The target was D,D-heptose 1,7-bisphosphate phosphatase from Alphaproteobacteria, with this sequence: MKLALLDRDGVVVVNRPTNLKKPADIALLPGVAEGIARLNDAGVTVAICTNQPEVARGAMTTAELQIVHAALLARLKEDGAVVDRVFCCTSAAKCPRRKPAGGMLREALAHYGALAHRTPFVGDQLDDLRAAFHAGCRRVLVKTGLGTKALAAGIPDYLSPVAVYDDLAAAALDLLAGYSSGE

We started from this 70-residue minibinder: MDLFEAFDAQPQPGESPSEFAERAVAFARENGLPFGSSLSTEEERQRMAEFVARVLRKAFGDDIVVDVER

Predicted complex (target, then binder):
Amino acid sequence: MKLALLDRDGVVVVNRPTNLKKPADIALLPGVAEGIARLNDAGVTVAICTNQPEVARGAMTTAELQIVHAALLARLKEDGAVVDRVFCCTSAAKCPRRKPAGGMLREALAHYGALAHRTPFVGDQLDDLRAAFHAGCRRVLVKTGLGTKALAAGIPDYLSPVAVYDDLAAAALDLLAGYSSGE
Amino acid sequence: MDLFEAFDAQPQPGESPSEFAERAVAFARENGLPFGSSLSTEEERQRMAEFVARVLRKAFGDDIVVDVER
């Protein structure tokens, strides 16, 4: 495992009804910095892949989003966790980059030269699992954010296998244990 | 005035990166760079985003990279 891809909302930060619009709105989910730091210590690059349609809807500007993401990365770094890059789709409409399409994940894989089938995408919604499937990534669901609701709705069989964890910290531990056991 | 050269990019004692970023925005606004969807142009907003990113990198590390694609 060379790369791990994470959704932002419900995986790294608390979901907000009005979305993150300014640095003061940033609230990390419990254990996230520790989970990311464990991936870092194992030599795994961590990046975020997120849909942010509020930009196209006029509810926030690209500049506001850029400021929020820079502050988020700095906040994580203060806690010893390194996220290398944020890949973002600001479209409100269906497009090749917007989840559940795989384009944004494929862009991230190409940027790092990572193999899709060895790369988890950790999300909290069915559309995250669909994006992972279309990119050929491993499907990982966390129960934080909307994840428990996604499980209750039922995960389509074609997305199998899907690894399910209580949160990102639990996902990081198990993904790393599987990585070392693959020898 | 060059906002990057004028702004003290050293975090204050106990100041979080979020608080630092908010202070950087406030500084730039007080020094003639408007910010807000109805209060600024796209060019002014991009200048703000670049300024805040530069001061965050100086304060917290050059490896802070954010891309937003449409």

The site centered on the target helix running from T62 to E78. Beside it lay P23 and A24, at the start of another helix, along with a strand carrying R85 and a loop carrying R97. The binder covered this surface with its second and third helices, the loop between them, and its C-terminal tail.

Nothing here was measured: every structure and every outcome came from computational prediction. Each design was compared with the best one up to that point, which I'll call the parent sequence.

## Design 1: G36P

The G36P variant was predicted to engage the target far less strongly than the parent sequence did. Position 36 sat in the loop between the binder's second and third helices, and neither glycine nor proline made a steady contact there, so contacts don't explain the loss. Glycine can adopt backbone angles that proline cannot, and the substitution may have distorted the loop.

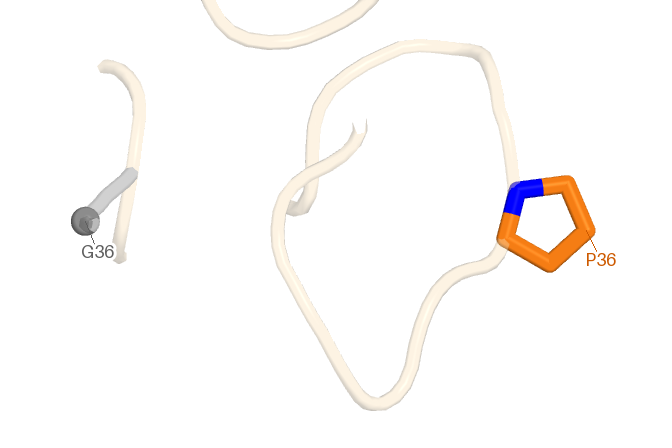
G36P, with the old binder laid onto the new pose and no target residue near enough to draw; in the close-ups, the old side chain is gray, the new one orange and target residues blue. Here and below, any dashes link polar atoms that lie close in one sampled model; the text goes by what most predictions agree on, which may be fewer bonds.

## Design 2: V25I

With V25I, the modeled complex bound more tightly than that of the parent sequence. Valine, on the binder's second helix, had only grazed the target's I67, whereas isoleucine packed against it. Isoleucine keeps valine's branched shape and adds one carbon, which probably closed a small gap between hydrophobic surfaces. V25I was carried forward into the parent sequence.

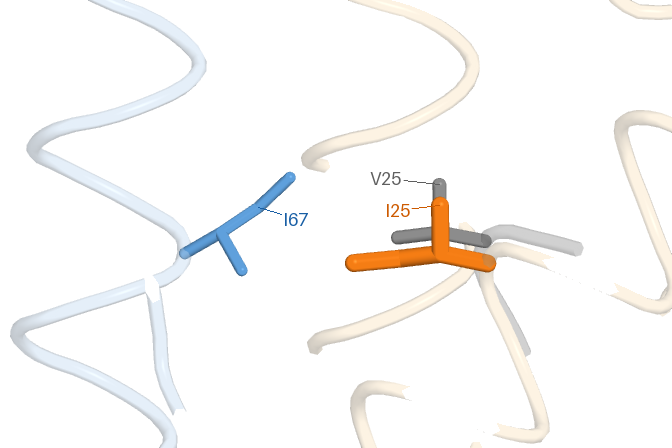
V25I beside the target's I67.

## Design 3: P17L

For the P17L variant, predicted affinity fell sharply relative to the parent sequence. The proline, in the binder's second helix, had rested against the target's A74, R75 and E78. With leucine, the complex could not be modeled with confidence. Both residues are nonpolar, so I would infer that proline's compact shape, or its restraint on the backbone, was what suited this spot.

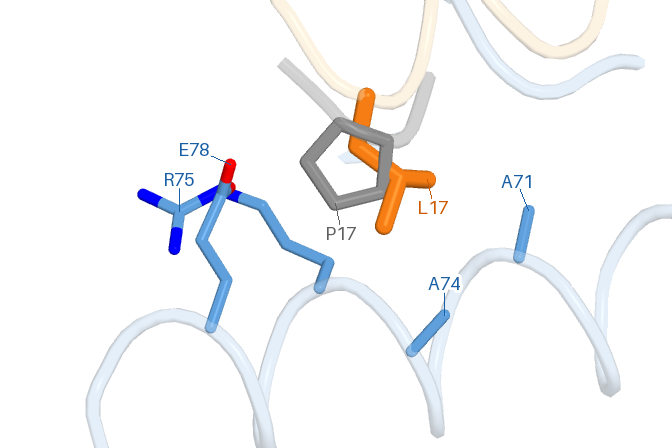
P17L with the target's A71, A74, R75 and E78.

## Design 4: E22S

In the E22S mutant, computed target binding was greatly diminished. Glutamate, on the binder's second helix, had lain against the target's P23 and A24 and formed a hydrogen bond with the A24 backbone. Serine only brushed those residues, and the bond was gone. The first turn of a helix exposes backbone NH groups that welcome a carboxylate, and serine probably lacked the reach and charge to take over that role.

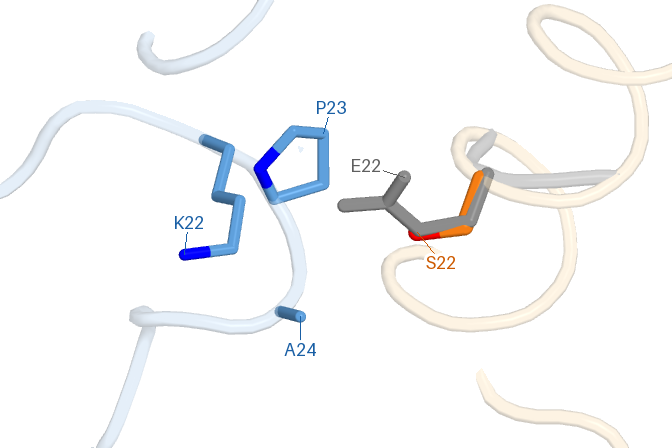
E22S with the target's K22, P23 and A24.

## Design 5: R70S

Modeling suggested that, with R70S, the binder retained about the same affinity for the target. This was the binder's C-terminal residue, where arginine had made only glancing contact with the target's T90 and R97. Serine formed a hydrogen bond to R97 through its own backbone, with no clear benefit. The long, charged side chain seemed dispensable, and the parent sequence stayed as it was.

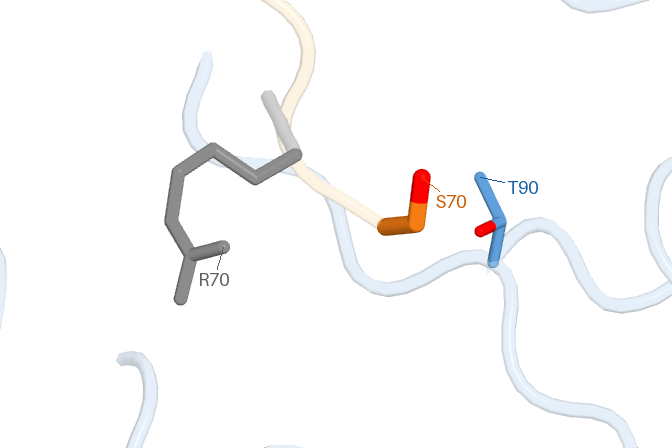
R70S near the target's T90.

## Design 6: Q46E

For Q46E, predicted binding to the target was essentially steady. Glutamine, on the binder's third helix, had skimmed the target's T62, A63 and Q66, while glutamate skimmed only A63. The position apparently lay at the rim of the interface, where a new negative charge had little to gain or disturb. The substitution was not kept.

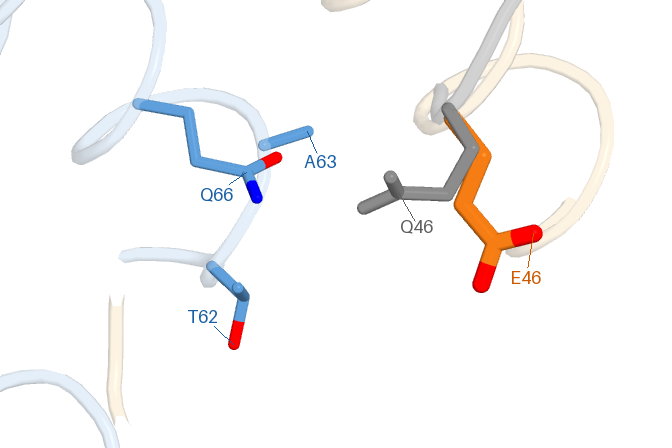
Q46E with the target's T62, A63 and Q66.

## Design 7: E22Q

The E22Q variant was expected to engage the target much more weakly than the parent sequence did. Where the binder's glutamate had met the target's P23 and the A24 backbone, glutamine left no reliable picture of the complex. This comparison was instructive because glutamine has nearly the same size and can still form hydrogen bonds, but it is neutral. That pointed to the charged carboxylate as the important feature.

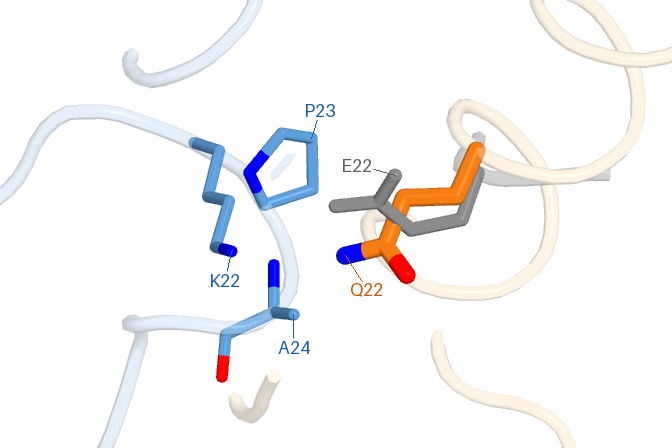
E22Q, with the variant laid onto the earlier design's pose, beside the target's K22, P23 and A24.

## Design 8: F35Q

The complex with the F35Q variant was predicted to bind less tightly than that of the parent sequence. Phenylalanine had reached from the loop after the binder's second helix to pack against the target's E64 and I67. Glutamine made no lasting contact. A polar amide was probably a poor substitute for a broad ring over I67 and the nonpolar stem of E64.

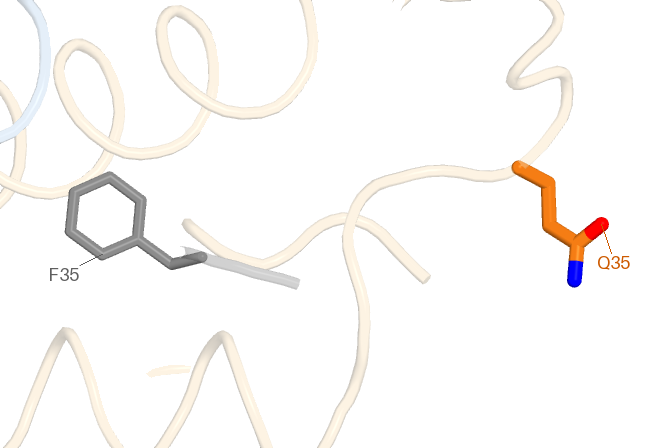
F35Q, with the old binder laid onto the new pose and no target residue close enough to draw.

## Design 9: E22W

With E22W on the binder, modeled affinity dropped far below that of the parent sequence. Glutamate's fit against the target's P23 and A24 gave way to a complex with no dependable pose. Tryptophan offers plenty of surface for packing, but its ring cannot accept a backbone hydrogen bond as a carboxylate does. Its bulk may have been an additional problem.

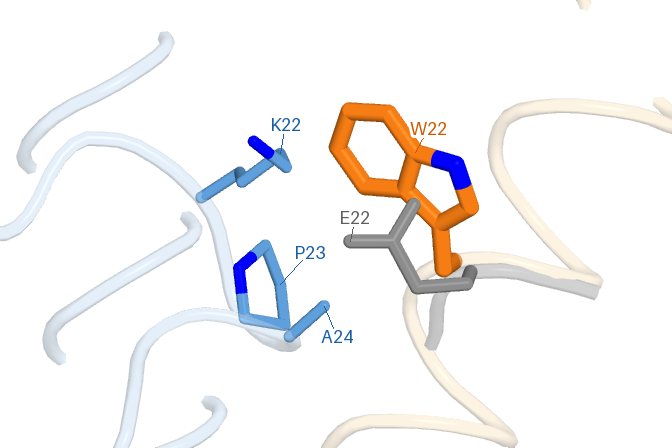
E22W with the target's K22, P23 and A24.

## Design 10: I64H

The I64H mutant showed severely diminished target binding in the prediction. Isoleucine, in the binder's tail, had covered the target's A70 and A74, whereas histidine leaned on L73 instead. Those alanines present a low, nonpolar patch on the helix face. A branched hydrocarbon likely matched it better than a flat, polar ring, and the new contact did not make up the difference.

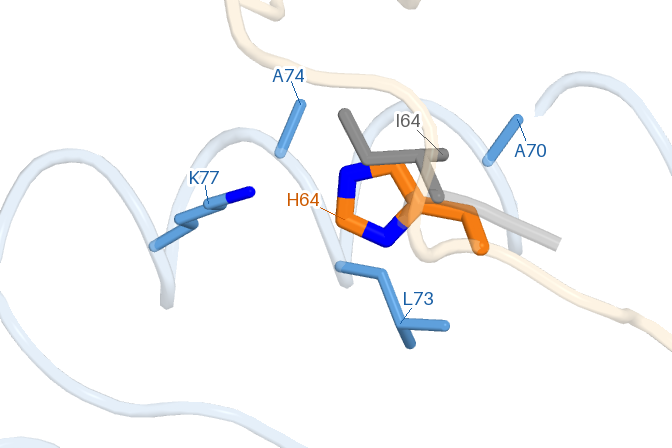
I64H with the target's A70, L73, A74 and K77.

## Design 11: E22L

Modeling suggested that, with E22L, the binder suffered a large loss of affinity for the target. No trustworthy arrangement of the complex emerged. Leucine could in principle have replaced glutamate's packing against the target's P23, but its side chain has no way to bond with the A24 backbone. A medium-sized hydrophobic group was apparently not enough.

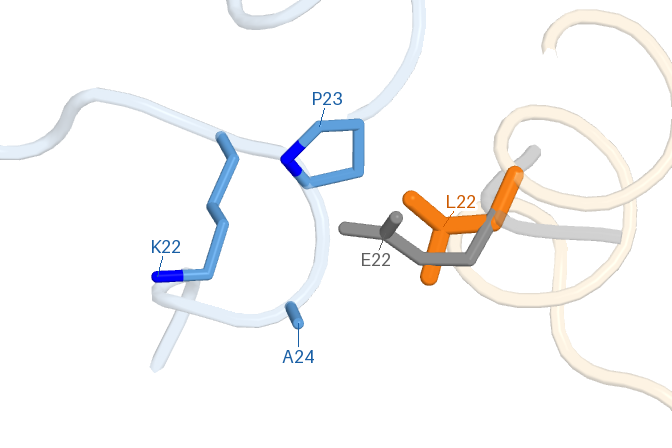
E22L with the target's K22, P23 and A24.

## Design 12: E22G

For E22G, computed binding to the target was much lower. Glycine removed the side chain that had met the target's P23 and A24, and the binder's placement was again uncertain. Glycine can also destabilize a helix, but the simplest reading covered serine, glutamine, tryptophan and leucine as well: none supplied a carboxylate to the start of the target helix.

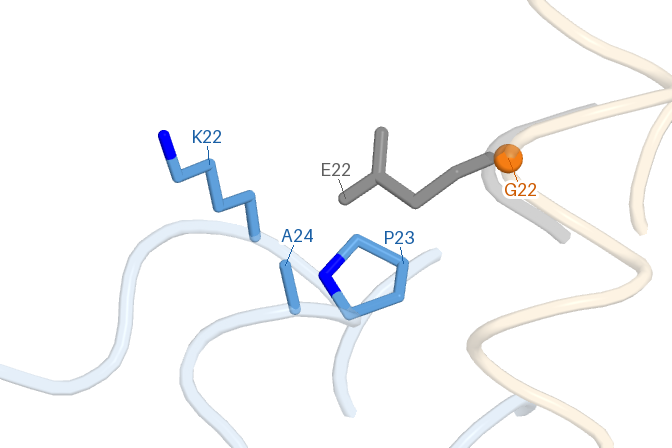
E22G, with the variant laid onto the earlier design's pose, beside the target's K22, P23 and A24.

## Design 13: F60Y

The F60Y variant was predicted to engage the target more strongly than the parent sequence did. Phenylalanine, on the binder's third helix, had packed against the target's A74. Tyrosine kept that contact and added a backbone hydrogen bond to the target's K77, while the binder's E22 lost its packing against A24.

I would be cautious about the cause, because the starting design had made that same backbone bond with phenylalanine. The hydroxyl may simply have suited the polar surroundings near the target's K77 and E78. F60Y joined V25I in the parent sequence.

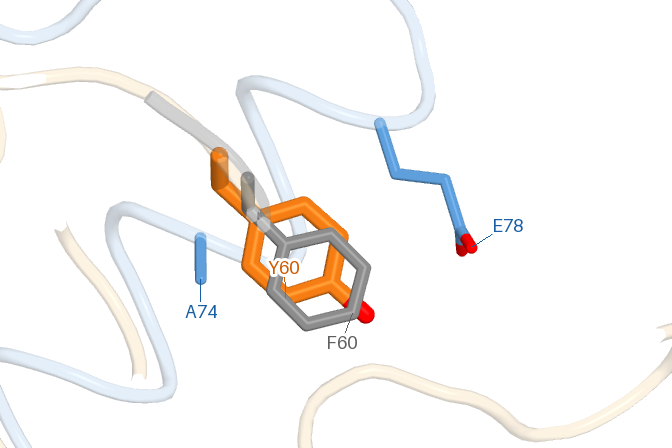
F60Y with the target's A74 and E78.

## Design 14: Q10T

With Q10T, the modeled complex bound about as tightly as that of the parent sequence. Neither glutamine nor threonine at this binder loop position held a contact with the target. Elsewhere, the binder's E22 regained its packing against the target's A24, and the binder's D63 packed against the target's K77. Those shifts brought no evident advantage, and the substitution was left behind.

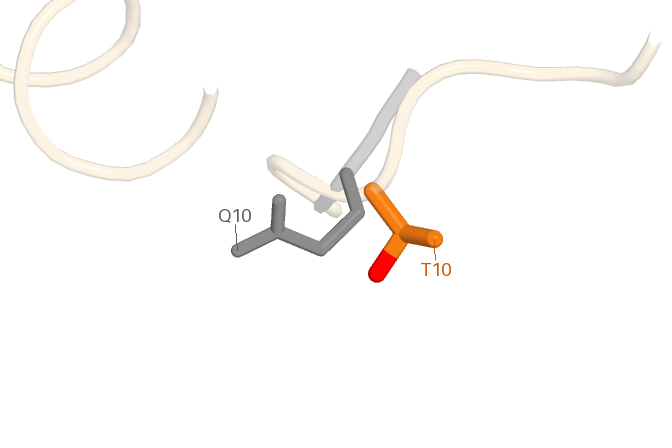
Q10T, with no target residue close enough to draw.

## Design 15: E69D

For the E69D variant, expected affinity roughly matched that of the parent sequence. This glutamate in the binder's tail had formed a salt bridge with the target's R97 in the starting design, but in the parent sequence it merely grazed C88, C89, T90 and R97. The shorter aspartate kept the charge and settled against T90. Either acid seemed acceptable at this loose edge, and glutamate stayed.

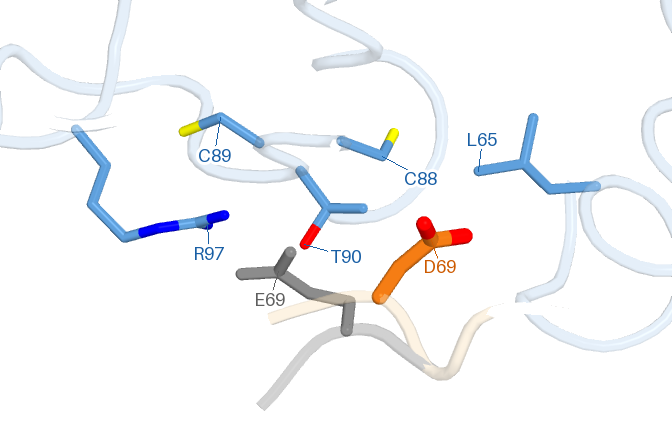
E69D with the target's L65, C88, C89, T90 and R97.

## Design 16: V68P

In the V68P mutant, predicted target binding was about preserved. Valine, in the binder's tail, had packed against the target's Q66, while proline made no persistent contact. That packing therefore seemed to contribute little, or else proline's stiffer backbone offset its loss. The parent sequence was unchanged.

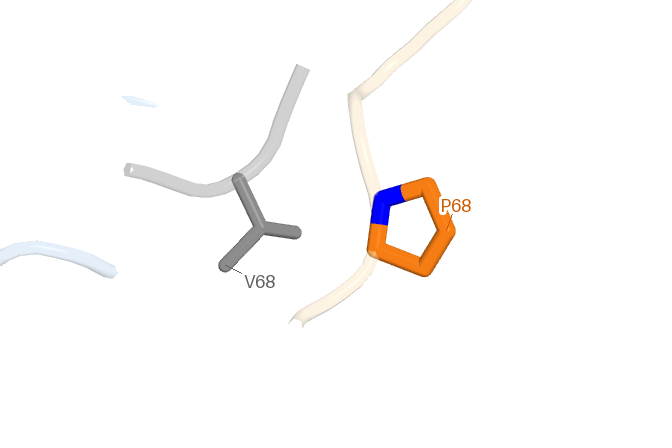
V68P, with the old binder laid onto the new pose and no target residue close enough to draw.

## What the predictions favored

The best design overall carried V25I+F60Y. Its interface was modeled with confidence, and it was predicted to bind more strongly than the starting design.

Here is its sequence: MDLFEAFDAQPQPGESPSEFAERAIAFARENGLPFGSSLSTEEERQRMAEFVARVLRKAYGDDIVVDVER

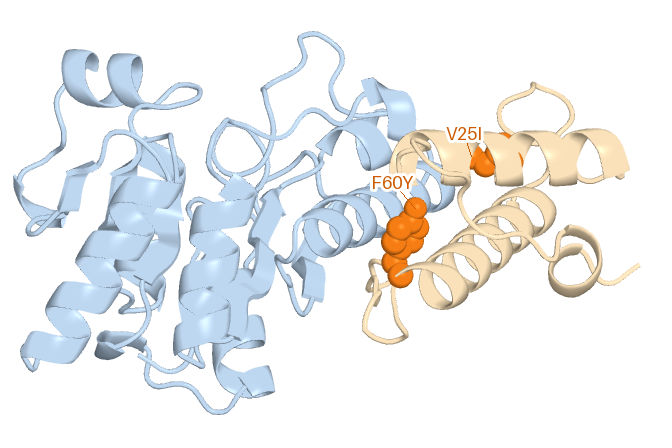
The whole final complex, with the target pale blue, the binder pale orange, and the side chains that differ from the start as orange spheres.

So what did this target want from a binder? The predictions favored nonpolar cover along the target's I67, A70 and A74. On the binder, that meant phenylalanine at 35, isoleucine at 64, compact proline at 17 and tyrosine at 60. Isoleucine was also preferred at binder position 25, although its contact with I67 was not a steady feature of the final model. The binder's A49, V52, L56 and V66 extended this cover, and its D63 and D67 formed salt bridges with the target's K77 and R85, but none of those positions was varied.

The clearest polar preference was for glutamate at binder position 22, bonded to the backbone of the target's A24. Binder positions 10, 46 and 68 to 70 tolerated the substitutions tried, without a predicted gain. The changes to avoid, by these predictions, were neutral residues at 22, polar side chains at 35 or 64, leucine at 17, and proline in place of the loop glycine at 36.